How does a small antibody domain hold a surface that is greasy in the middle and charged around the edges? Here the binder is a nanobody of 113 residues, and the target is the factor H binding protein-like C-terminal domain-containing protein from Neisseria weixii. The site lies mostly on strands. Leu42, Phe116, Val124 and Phe136 offer nonpolar surface, with glycines among them that leave little side chain to grip. Around these sit acidic Glu40, Glu122 and Asp133 and basic Arg49 and Lys139. A binder has to cover the nonpolar part without placing the wrong charge or too much bulk at the rim.

All the structures and outcomes below are computed by a model; no assay has tested whether any of these designs binds.

Target sequence: MVTAPGFKENLDAEDVSFDTVRGYATQNLPSGGKFNYVGEALSQDQTGRLNYTVDFAAKTGSGFISDIAGGISLNEGRIGAMSHTNPDNTSISGYGISSTAHSNNGLSSTYKLGFFGPEADEIVGVVTSDHGDVGFGGKKQ

Starting nanobody, the first current lead: QVQLVESGGGLVQPGRSLRLSCAASGYTISTDITAWYRQAPGKQRELVASIFSSGILLYADSVKGRFTISRDNGKNTVYLQMNSLKPEDTAVYYCNVPKKNYWGQGTQVTVSS

Computed backbone of the complex, before any changes:
């Protein structure tokens, strides 16, 4: 297995990560409609705002995080099944989106998010990059 | 008037535990993300842990496995249980609601032999 140059330099303890996810994962997504999710994003030393749009008919989503890394575009991704295993070996299954992300500073990364609440009321996710993670969450408007 | 009040800090030896509390008044703490930040002397403030309205938890890598964030909605309070404390955990710890930019005054934690 080949690790990327600089990967070890970013493993040190100032990153934000999803090592434990506890929540009510959405089991029944809306059948249609286009909804905006607004909320917050958190990195080691910056806070930002999340705007994310999900089209439940097209089963896609995309969005943006402002005020972190000069702005981060969350490229379009498709809704699919998602699971997450916590460190205590409990697991969550539901629905989520994963895709690529790009910062205005030129950093390429990926993101994933999950839908939470009985009507996909909230999204929670993480942007993963070589320079640490950005956690984000938003509520359906 | 909204107020966030941190408590539970102190001086402890390495390897010991402390439990911090963030009691909110004038605001229902469970409606938004609540976060613990810390700032050591001469350093930038850093995120330690957060709890989302849904109950989802997010930790800094430096504290995961040692620190636990939790919320008691009946007491309108968010907690940070800090186990296996190290000298590098020495800092002022702040409670914050990022969406509203509400901050407490902070509580000092000092880990020293």
């Amino acid at each position: 297995m080949v690790t990327a140059p600089g990967f070890k330099e970013n493993l040190d303890a100032e990153d934000v990560s999803f090592d434990t996810v506890r929540g009510y994962a959405t089991q029944n997504l809306p059948s249609g409609g286009k909804f905006n999710y607004v909320g917050e994003a958190l990195s080691q030393d910056q806070t930002g705002r999340l705007n994310y749009t999900v089209d439940f008919a097209a089963k896609t989503g995309s969005g943006f995080i402002s005020d972190i890394a000069g702005g981060i575009s969350l490229n379009e991704g498709r809704i699919g099944a998602m699971s997450h295993t916590n460190p205590d070996n409990t697991s969550i299954s539901g629905y989520g989106i994963s895709s690529t992300a790009h910062s205005n500073n030129g950093l390429s990364s990926t993101y994933k998010l999950g839908f939470f609440g009985p009507e996909a009321d909230e999204i929670v996710g993480v942007v993963t990059s070589d320079h640490g993670d950005v956690g984000f969450g938003g509520k359906k408007q | 008037q909204v107020q966030l009040v941190e408590s539970g800090g102190g001086l402890v030896q390495p390897g010991r535990s402390l439990r911090l509390s963030c009691a909110a008044s004038g605001y229902t703490i469970s409606t938004d993300i609540t976060a613990w930040y810390r700032q050591a002397p001469g350093k930038q403030r850093e995120l330690v842990a957060s709890i989302f309205s849904s109950g989802i938890l997010l930790y800094a890598d430096s504290v995961k496995g040692r620190f636990t964030i939790s919320r008691d909605n009946g007491k309108n309070t968010v907690y940070l249980q800090m186990n296996s404390l190290k000298p590098e955990d020495t800092a002022v710890y702040y409670c914050n609601v990022p969406k509203k930019n509400y901050w407490g005054q902070g509580t000092q934690v000092t880990v020293s032999s």

Residues are numbered sequentially along each chain, not by an antibody scheme. The nanobody's three binding loops are called CDR1, CDR2 and CDR3.

## Mutant 1: S53D

Q: Ser53 is in the binder's CDR2, where it only grazes the target's Glu122 and Lys139. The edit S53D swaps a small, neutral side chain for an acidic one, between a target acid and a target base. How does the mutant fare?

A: It comes out behind in the prediction, so the current lead stays. The model offers no reliable pose for the mutant, so its new contacts can't be read. One possible reason is repulsion between Asp53 and the target's Glu122, which any attraction to Lys139 doesn't make up for.

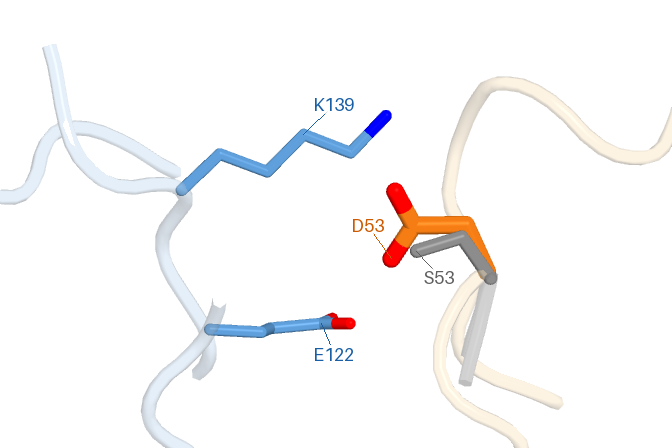
Close-up of S53D laid onto the earlier design's pose, with the old side chain in gray, the new one in orange, and the target's Glu122 and Lys139 in blue. Here and below, any dashes link polar atoms that lie close in one sampled model; a bond that most other predictions lack is treated as absent in the text.

## Mutant 2: I56F

Q: Ile56, also in CDR2, rests against the target's Arg22, Gly23, Phe116 and Val124. The edit I56F keeps the side chain nonpolar but makes it larger and aromatic. Does that help at this surface?

A: The predicted effect is neutral, and the current lead is kept. Phe56 still leans on Val124, but the contacts with Arg22, Gly23 and Phe116 are gone. Staying nonpolar probably preserves the most suitable part of the contact, while the added size brings no visible gain.

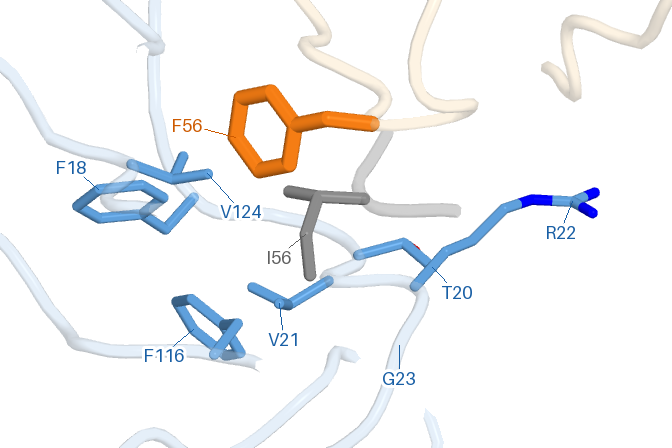
Close-up of I56F, with target residues including Arg22, Gly23, Phe116 and Val124.

## Mutant 3: L58Y

Q: Leu58, near the end of CDR2, sits against the target's Gly135. The edit L58Y adds an aromatic ring with a hydroxyl group, which can form hydrogen bonds. Is that worth more than a plain nonpolar side chain?

A: Mutant and current lead come out level in the prediction, and the lead is unchanged. Tyr58 still touches Gly135, and its side chain now hydrogen-bonds to the backbone of the target's Gly125 and Phe136. The pose moves as well: the binder's Phe52 gains Glu40, Ala41 and Leu42 but gives up Gly137, and Ile56 loses Phe116. The new polar bonds may simply be offset by the contacts lost elsewhere.

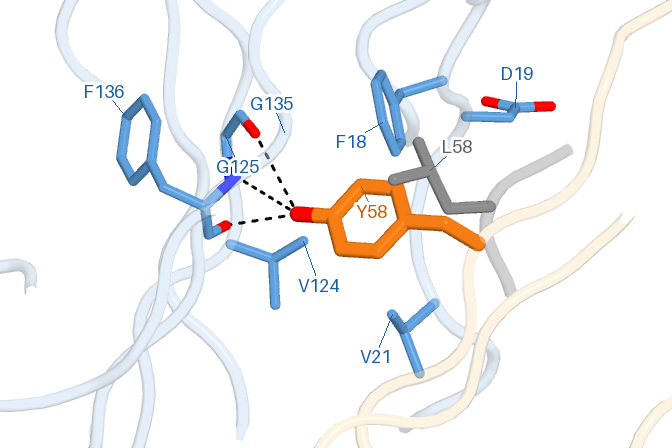
Close-up of L58Y, with target residues including Val124, Gly125, Gly135 and Phe136.

## Mutant 4: D32R

Q: Asp32 is in CDR1 and has no lasting contact with the target. The edit D32R reverses its charge and lengthens it, in a region that holds both Glu40 and Lys139 of the target. What should follow?

A: The predicted effect is negative, and the current lead stands. No dependable pose emerges, so it is unclear what Arg32 would touch. Its charge would suit Glu40 but not Lys139, and the contacts don't settle why the mutant falls behind.

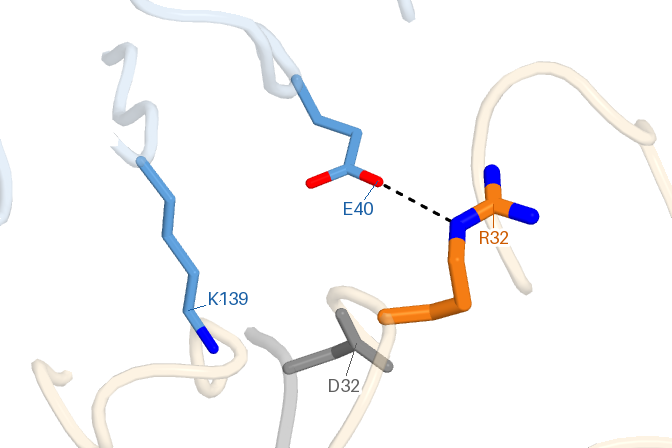
Close-up of D32R, with the target's Glu40 and Lys139.

## Mutant 5: F52S

Q: Phe52, in CDR2, lies over the target's Val124, Phe136 and Gly137. The edit F52S replaces the large aromatic ring with a small polar side chain. Can the interface spare the ring?

A: Apparently not: the mutant comes out behind in the prediction, leaving the current lead in place. The model can't place it with confidence. The likely reason is that Ser52 is too small and too polar to cover the nonpolar surface that Phe52 fills.

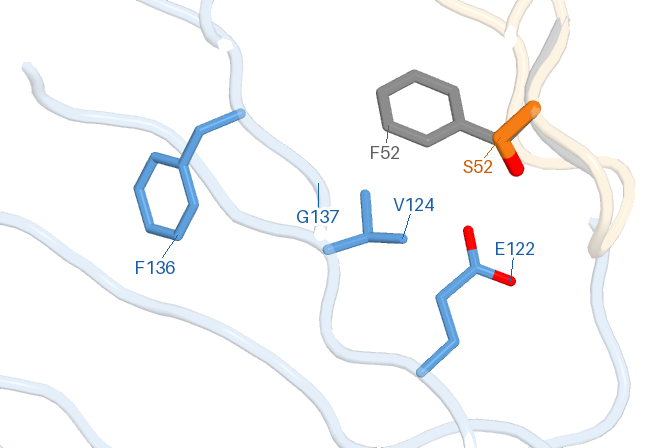
Close-up of F52S laid onto the earlier design's pose, with the target's Glu122, Val124, Phe136 and Gly137.

## Mutant 6: P98Q

Q: Pro98 belongs to CDR3 and sits against the target's Leu42. The edit P98Q puts a longer, polar side chain there. How well does it suit a leucine neighbor?

A: The mutant comes out far behind in the prediction, and the current lead carries on. Its pose is too uncertain to show what Gln98 does. A compact, nonpolar residue probably matches Leu42 better than a longer, polar one.

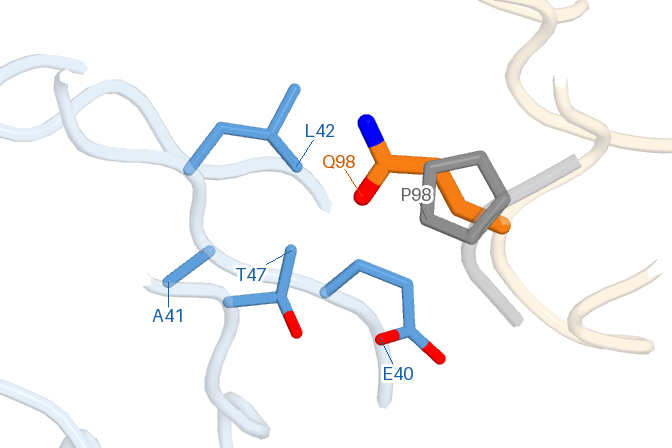
Close-up of P98Q laid onto the earlier design's pose, with the target's Glu40, Ala41, Leu42 and Thr47.

## Mutant 7: K99S

Q: Next to Pro98 in CDR3, Lys99 lies along the target's Glu40, a pairing of opposite charges. The edit K99S removes both the charge and most of the length. What does the loss cost?

A: Very little: the mutant ranks about even with the current lead, which is retained. The pose shifts, and Ser99 makes only a faint contact with the target's Thr47. The contacts don't explain why giving up Glu40 is so cheap here, though the shifted pose may compensate.

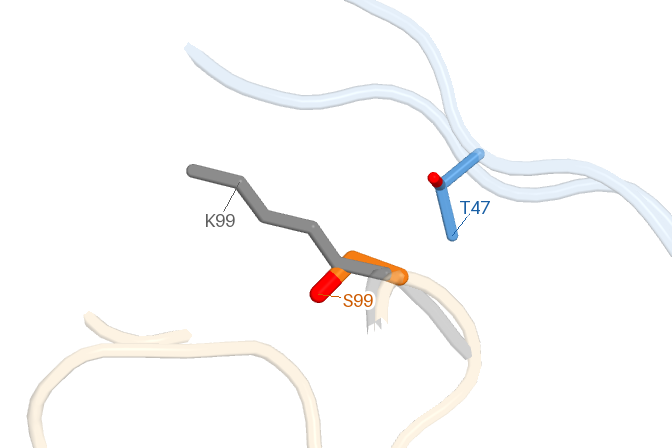
Close-up of K99S with the old binder laid onto the new pose, showing the target's Thr47.

## Mutant 8: S50Y

Q: Ser50, at the start of CDR2, has only a marginal contact with the target's Leu42. The edit S50Y offers a large aromatic ring instead. Does the extra surface pay off?

A: The mutant falls behind in the prediction, and the current lead remains. With no trustworthy pose, the new ring's contacts are unknown. The simplest inference is size: there may be no room for a tyrosine where a serine sat.

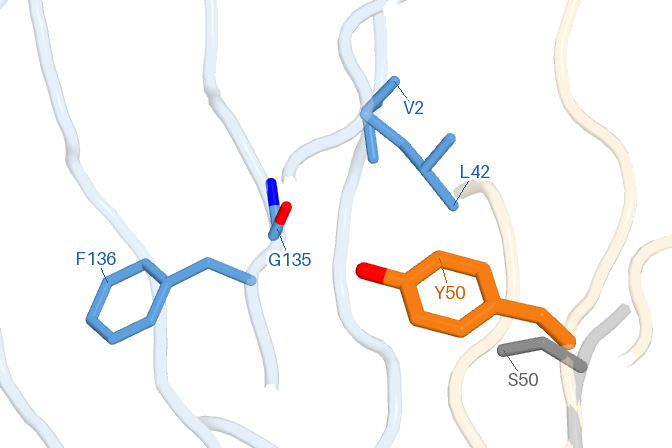
Close-up of S50Y, with the target's Val2, Leu42, Gly135 and Phe136.

## Mutant 9: P98Y

Q: The binder's Pro98, against the target's Leu42, is edited again. This time P98Y brings an aromatic ring, less polar than glutamine but much bulkier than proline. Does an aromatic do the job?

A: The predicted effect is negative, and the current lead holds. Once more the pose is unreliable, so no new contact can be claimed. Tyr98 is larger than proline and carries a polar hydroxyl, which fits the idea that this spot prefers something compact and nonpolar.

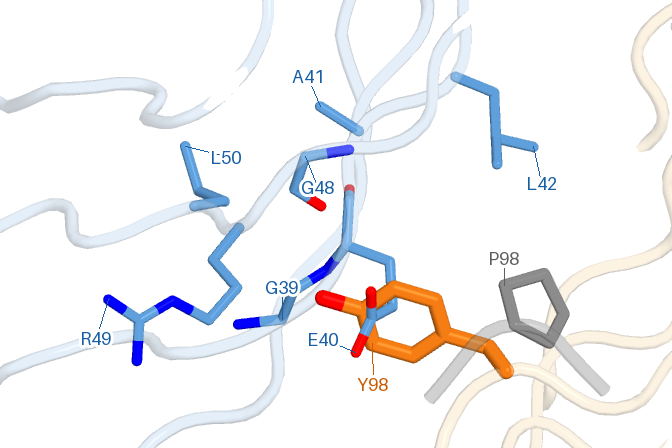
Close-up of P98Y laid onto the earlier design's pose, with target residues including Glu40, Leu42 and Arg49.

## Mutant 10: L57A

Q: Leu57, in CDR2 between Ile56 and Leu58, just brushes the target's Thr20. The edit L57A trims it to a methyl group. Is anything lost, or gained?

A: The mutant comes out ahead in the prediction and becomes the current lead, so L57A is carried forward. Ala57 itself has no stable contact with the target, and the pose shifts. The contacts don't explain the gain; they suggest only that Leu57 was contributing little directly.

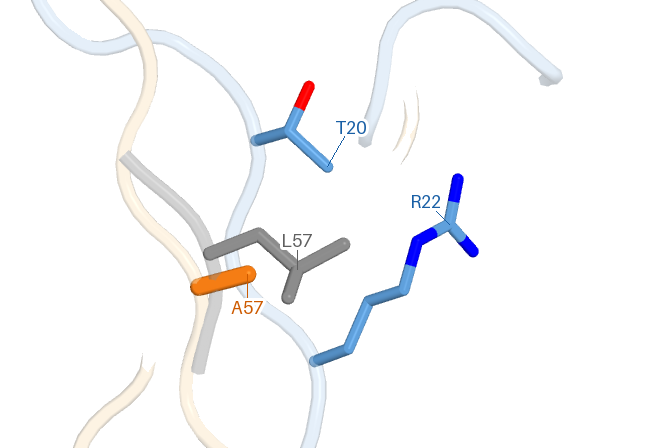
Close-up of L57A, with the target's Thr20 and Arg22.

## Mutant 11: I33V

Q: In the current lead, which now carries L57A, CDR1's Ile33 is only lightly in touch with the target's Glu40 and Leu42. The edit I33V shortens this nonpolar side chain slightly. Can so small a change matter?

A: It can: the mutant comes out far ahead in the prediction. It becomes the current lead, carrying both L57A and I33V. In a shifted pose, Val33 now sits firmly against Glu40, and the binder's Glu46 gains contact with the target's Gln44. Asp32 also ends up near Glu40, a pairing of like charges that should not help. Perhaps the smaller valine lets the surfaces settle closer together.

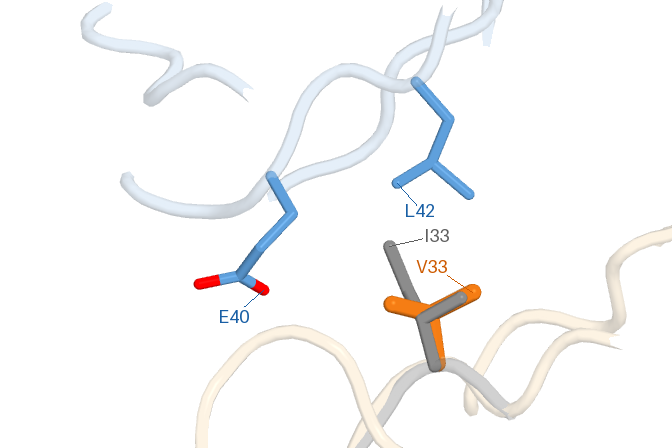
Close-up of I33V with the old binder laid onto the new pose, showing the target's Glu40 and Leu42.

## Mutant 12: D32G

Q: In the new lead, the binder's Asp32 lies close to the target's Glu40, acid beside acid. The edit D32G removes the charge along with the side chain. Does relieving the apparent repulsion help?

A: No, the mutant comes out behind in the prediction, and the current lead keeps Asp32. Gly32 has no steady contact, the pose moves, and the binder's Leu58 no longer touches Val124. That lost nonpolar contact may be part of the cost; the like charges evidently don't decide the ranking.

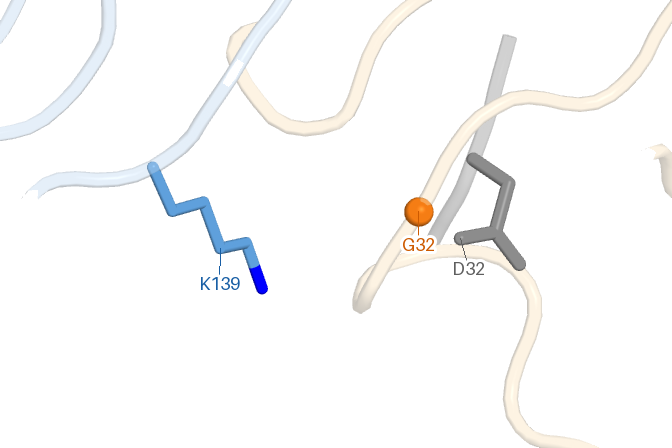
Close-up of D32G, with the target's Lys139.

## Mutant 13: K99R

Q: Lys99 rests on the target's Glu40 in this lead too. The edit K99R keeps the positive charge but makes the side chain bulkier. Is it a safe exchange?

A: The predicted effect is strongly negative, and the current lead is unchanged. Arg99 still lies against Glu40, but the pose shifts. Charge alone therefore can't account for the result. Arginine's extra bulk may be the problem, though the contacts don't show it.

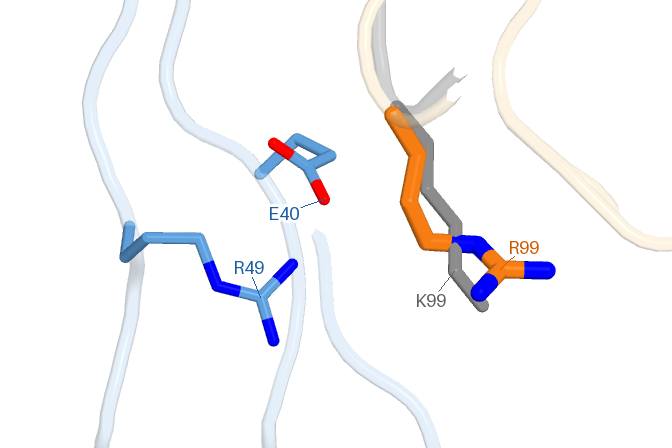
Close-up of K99R, with the target's Glu40 and Arg49.

## Mutant 14: K99P

Q: The same Lys99, beside the target's Glu40, is now edited to proline. K99P removes the charge and gives a short, rigid residue. What happens to the rest of the interface?

A: The mutant comes out far behind in the prediction, so Lys99 stays in the current lead. Pro99 still touches Glu40, and the shifted pose even adds contacts: Tyr59 with the target's Thr20, and Asp61 with Ser17, including a hydrogen bond. But Leu47 loses its backbone-to-backbone hydrogen bond with the target's Gln44, and the backbone of Ser53 loses its hydrogen bond to Glu122. Those losses are a plausible reason for the drop.

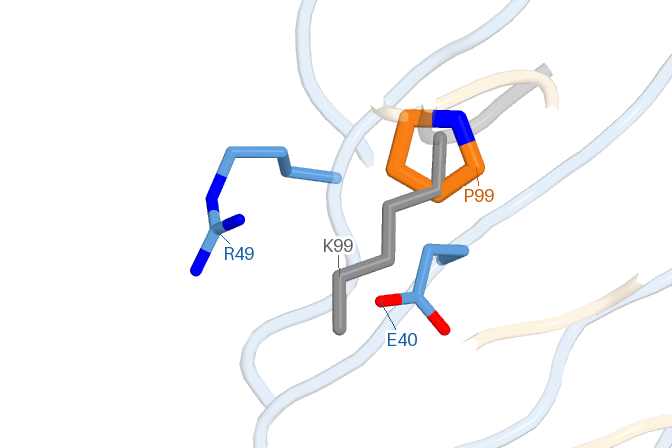
Close-up of K99P, with the target's Glu40 and Arg49.

## Mutant 15: F52Q

Q: Phe52 still covers the target's Val124, Phe136 and Gly137 in the current lead. The edit F52Q offers a side chain with some length, but a polar one. Is length enough?

A: The mutant lands far behind in the prediction, and the current lead keeps its phenylalanine. No pose can be trusted, so Gln52's contacts are unknown. The likely reason is polarity: glutamine is a poor partner for a valine and a phenylalanine.

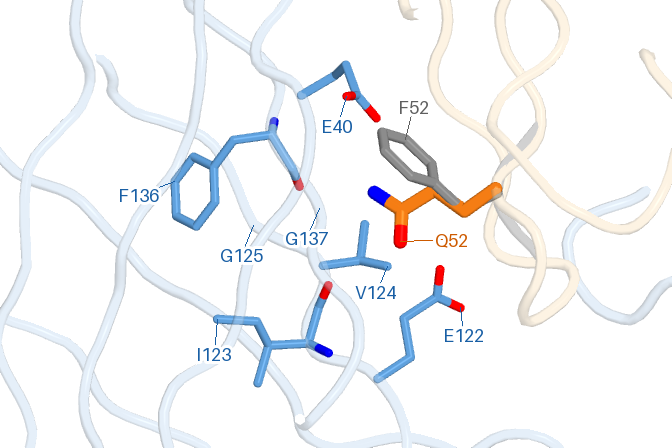
Close-up of F52Q laid onto the earlier design's pose, with target residues including Val124, Phe136 and Gly137.

## Mutant 16: F52K

Q: One more edit at Phe52, over the same Val124, Phe136 and Gly137, is F52K. Lysine is long and charged, and the target's Glu40 and Glu122 are in the neighborhood. Could they rescue it?

A: They don't appear to: the predicted effect is strongly negative, and the current lead stands. The model again finds no convincing pose. Placing a charge against nonpolar surface is the probable cost.

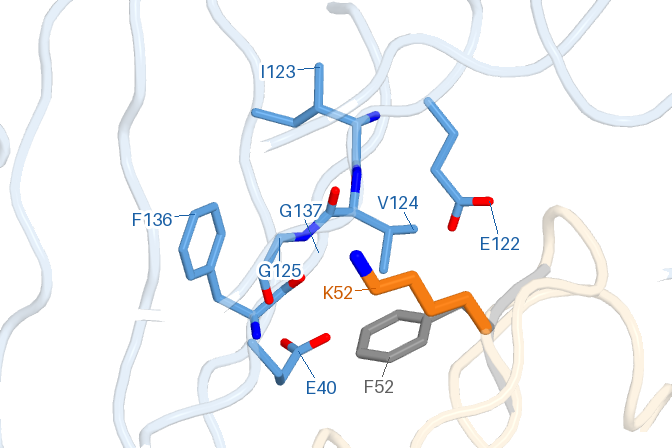
Close-up of F52K laid onto the earlier design's pose, with target residues including Glu40, Glu122, Val124 and Phe136.

## What this target wants from a binder

The overall best is the mutant carrying L57A and I33V, which comes out far ahead of the starting nanobody in the prediction.

Final sequence: QVQLVESGGGLVQPGRSLRLSCAASGYTISTDVTAWYRQAPGKQRELVASIFSSGIALYADSVKGRFTISRDNGKNTVYLQMNSLKPEDTAVYYCNVPKKNYWGQGTQVTVSS

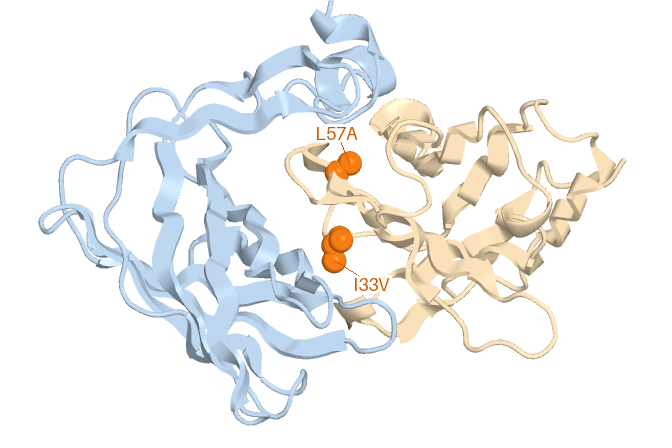
The whole final complex, with the target in pale blue, the binder in pale orange, and the side chains that differ from the start as orange spheres.

The predictions favor a nonpolar center. Phe52 covers Val124, Phe136 and Gly137, and serine, glutamine and lysine all fall behind there; no other aromatic is tried. Ile56 and Leu58 extend this contact, and both tolerate a larger aromatic without gain. Pro98 meets Leu42, where the longer glutamine and the bulkier tyrosine both do worse.

At the edge, small differences count. Valine is favored over isoleucine at position 33, beside Glu40, and alanine over leucine at 57, though both edits come with a shifted pose. Lys99 is best kept in the final design: arginine and proline cost a great deal there, even though serine is neutral in the starting one. Asp32 is also worth keeping, despite its closeness to Glu40, since neither arginine nor glycine improves on it.

The backbone matters too. Leu47 pairs with Gln44, while Ser53 and Ser54 hydrogen-bond to Glu122. What to avoid, then, is polar or charged side chains at 52, bulk at 50 and 98, and an added acid at 53, near Glu122.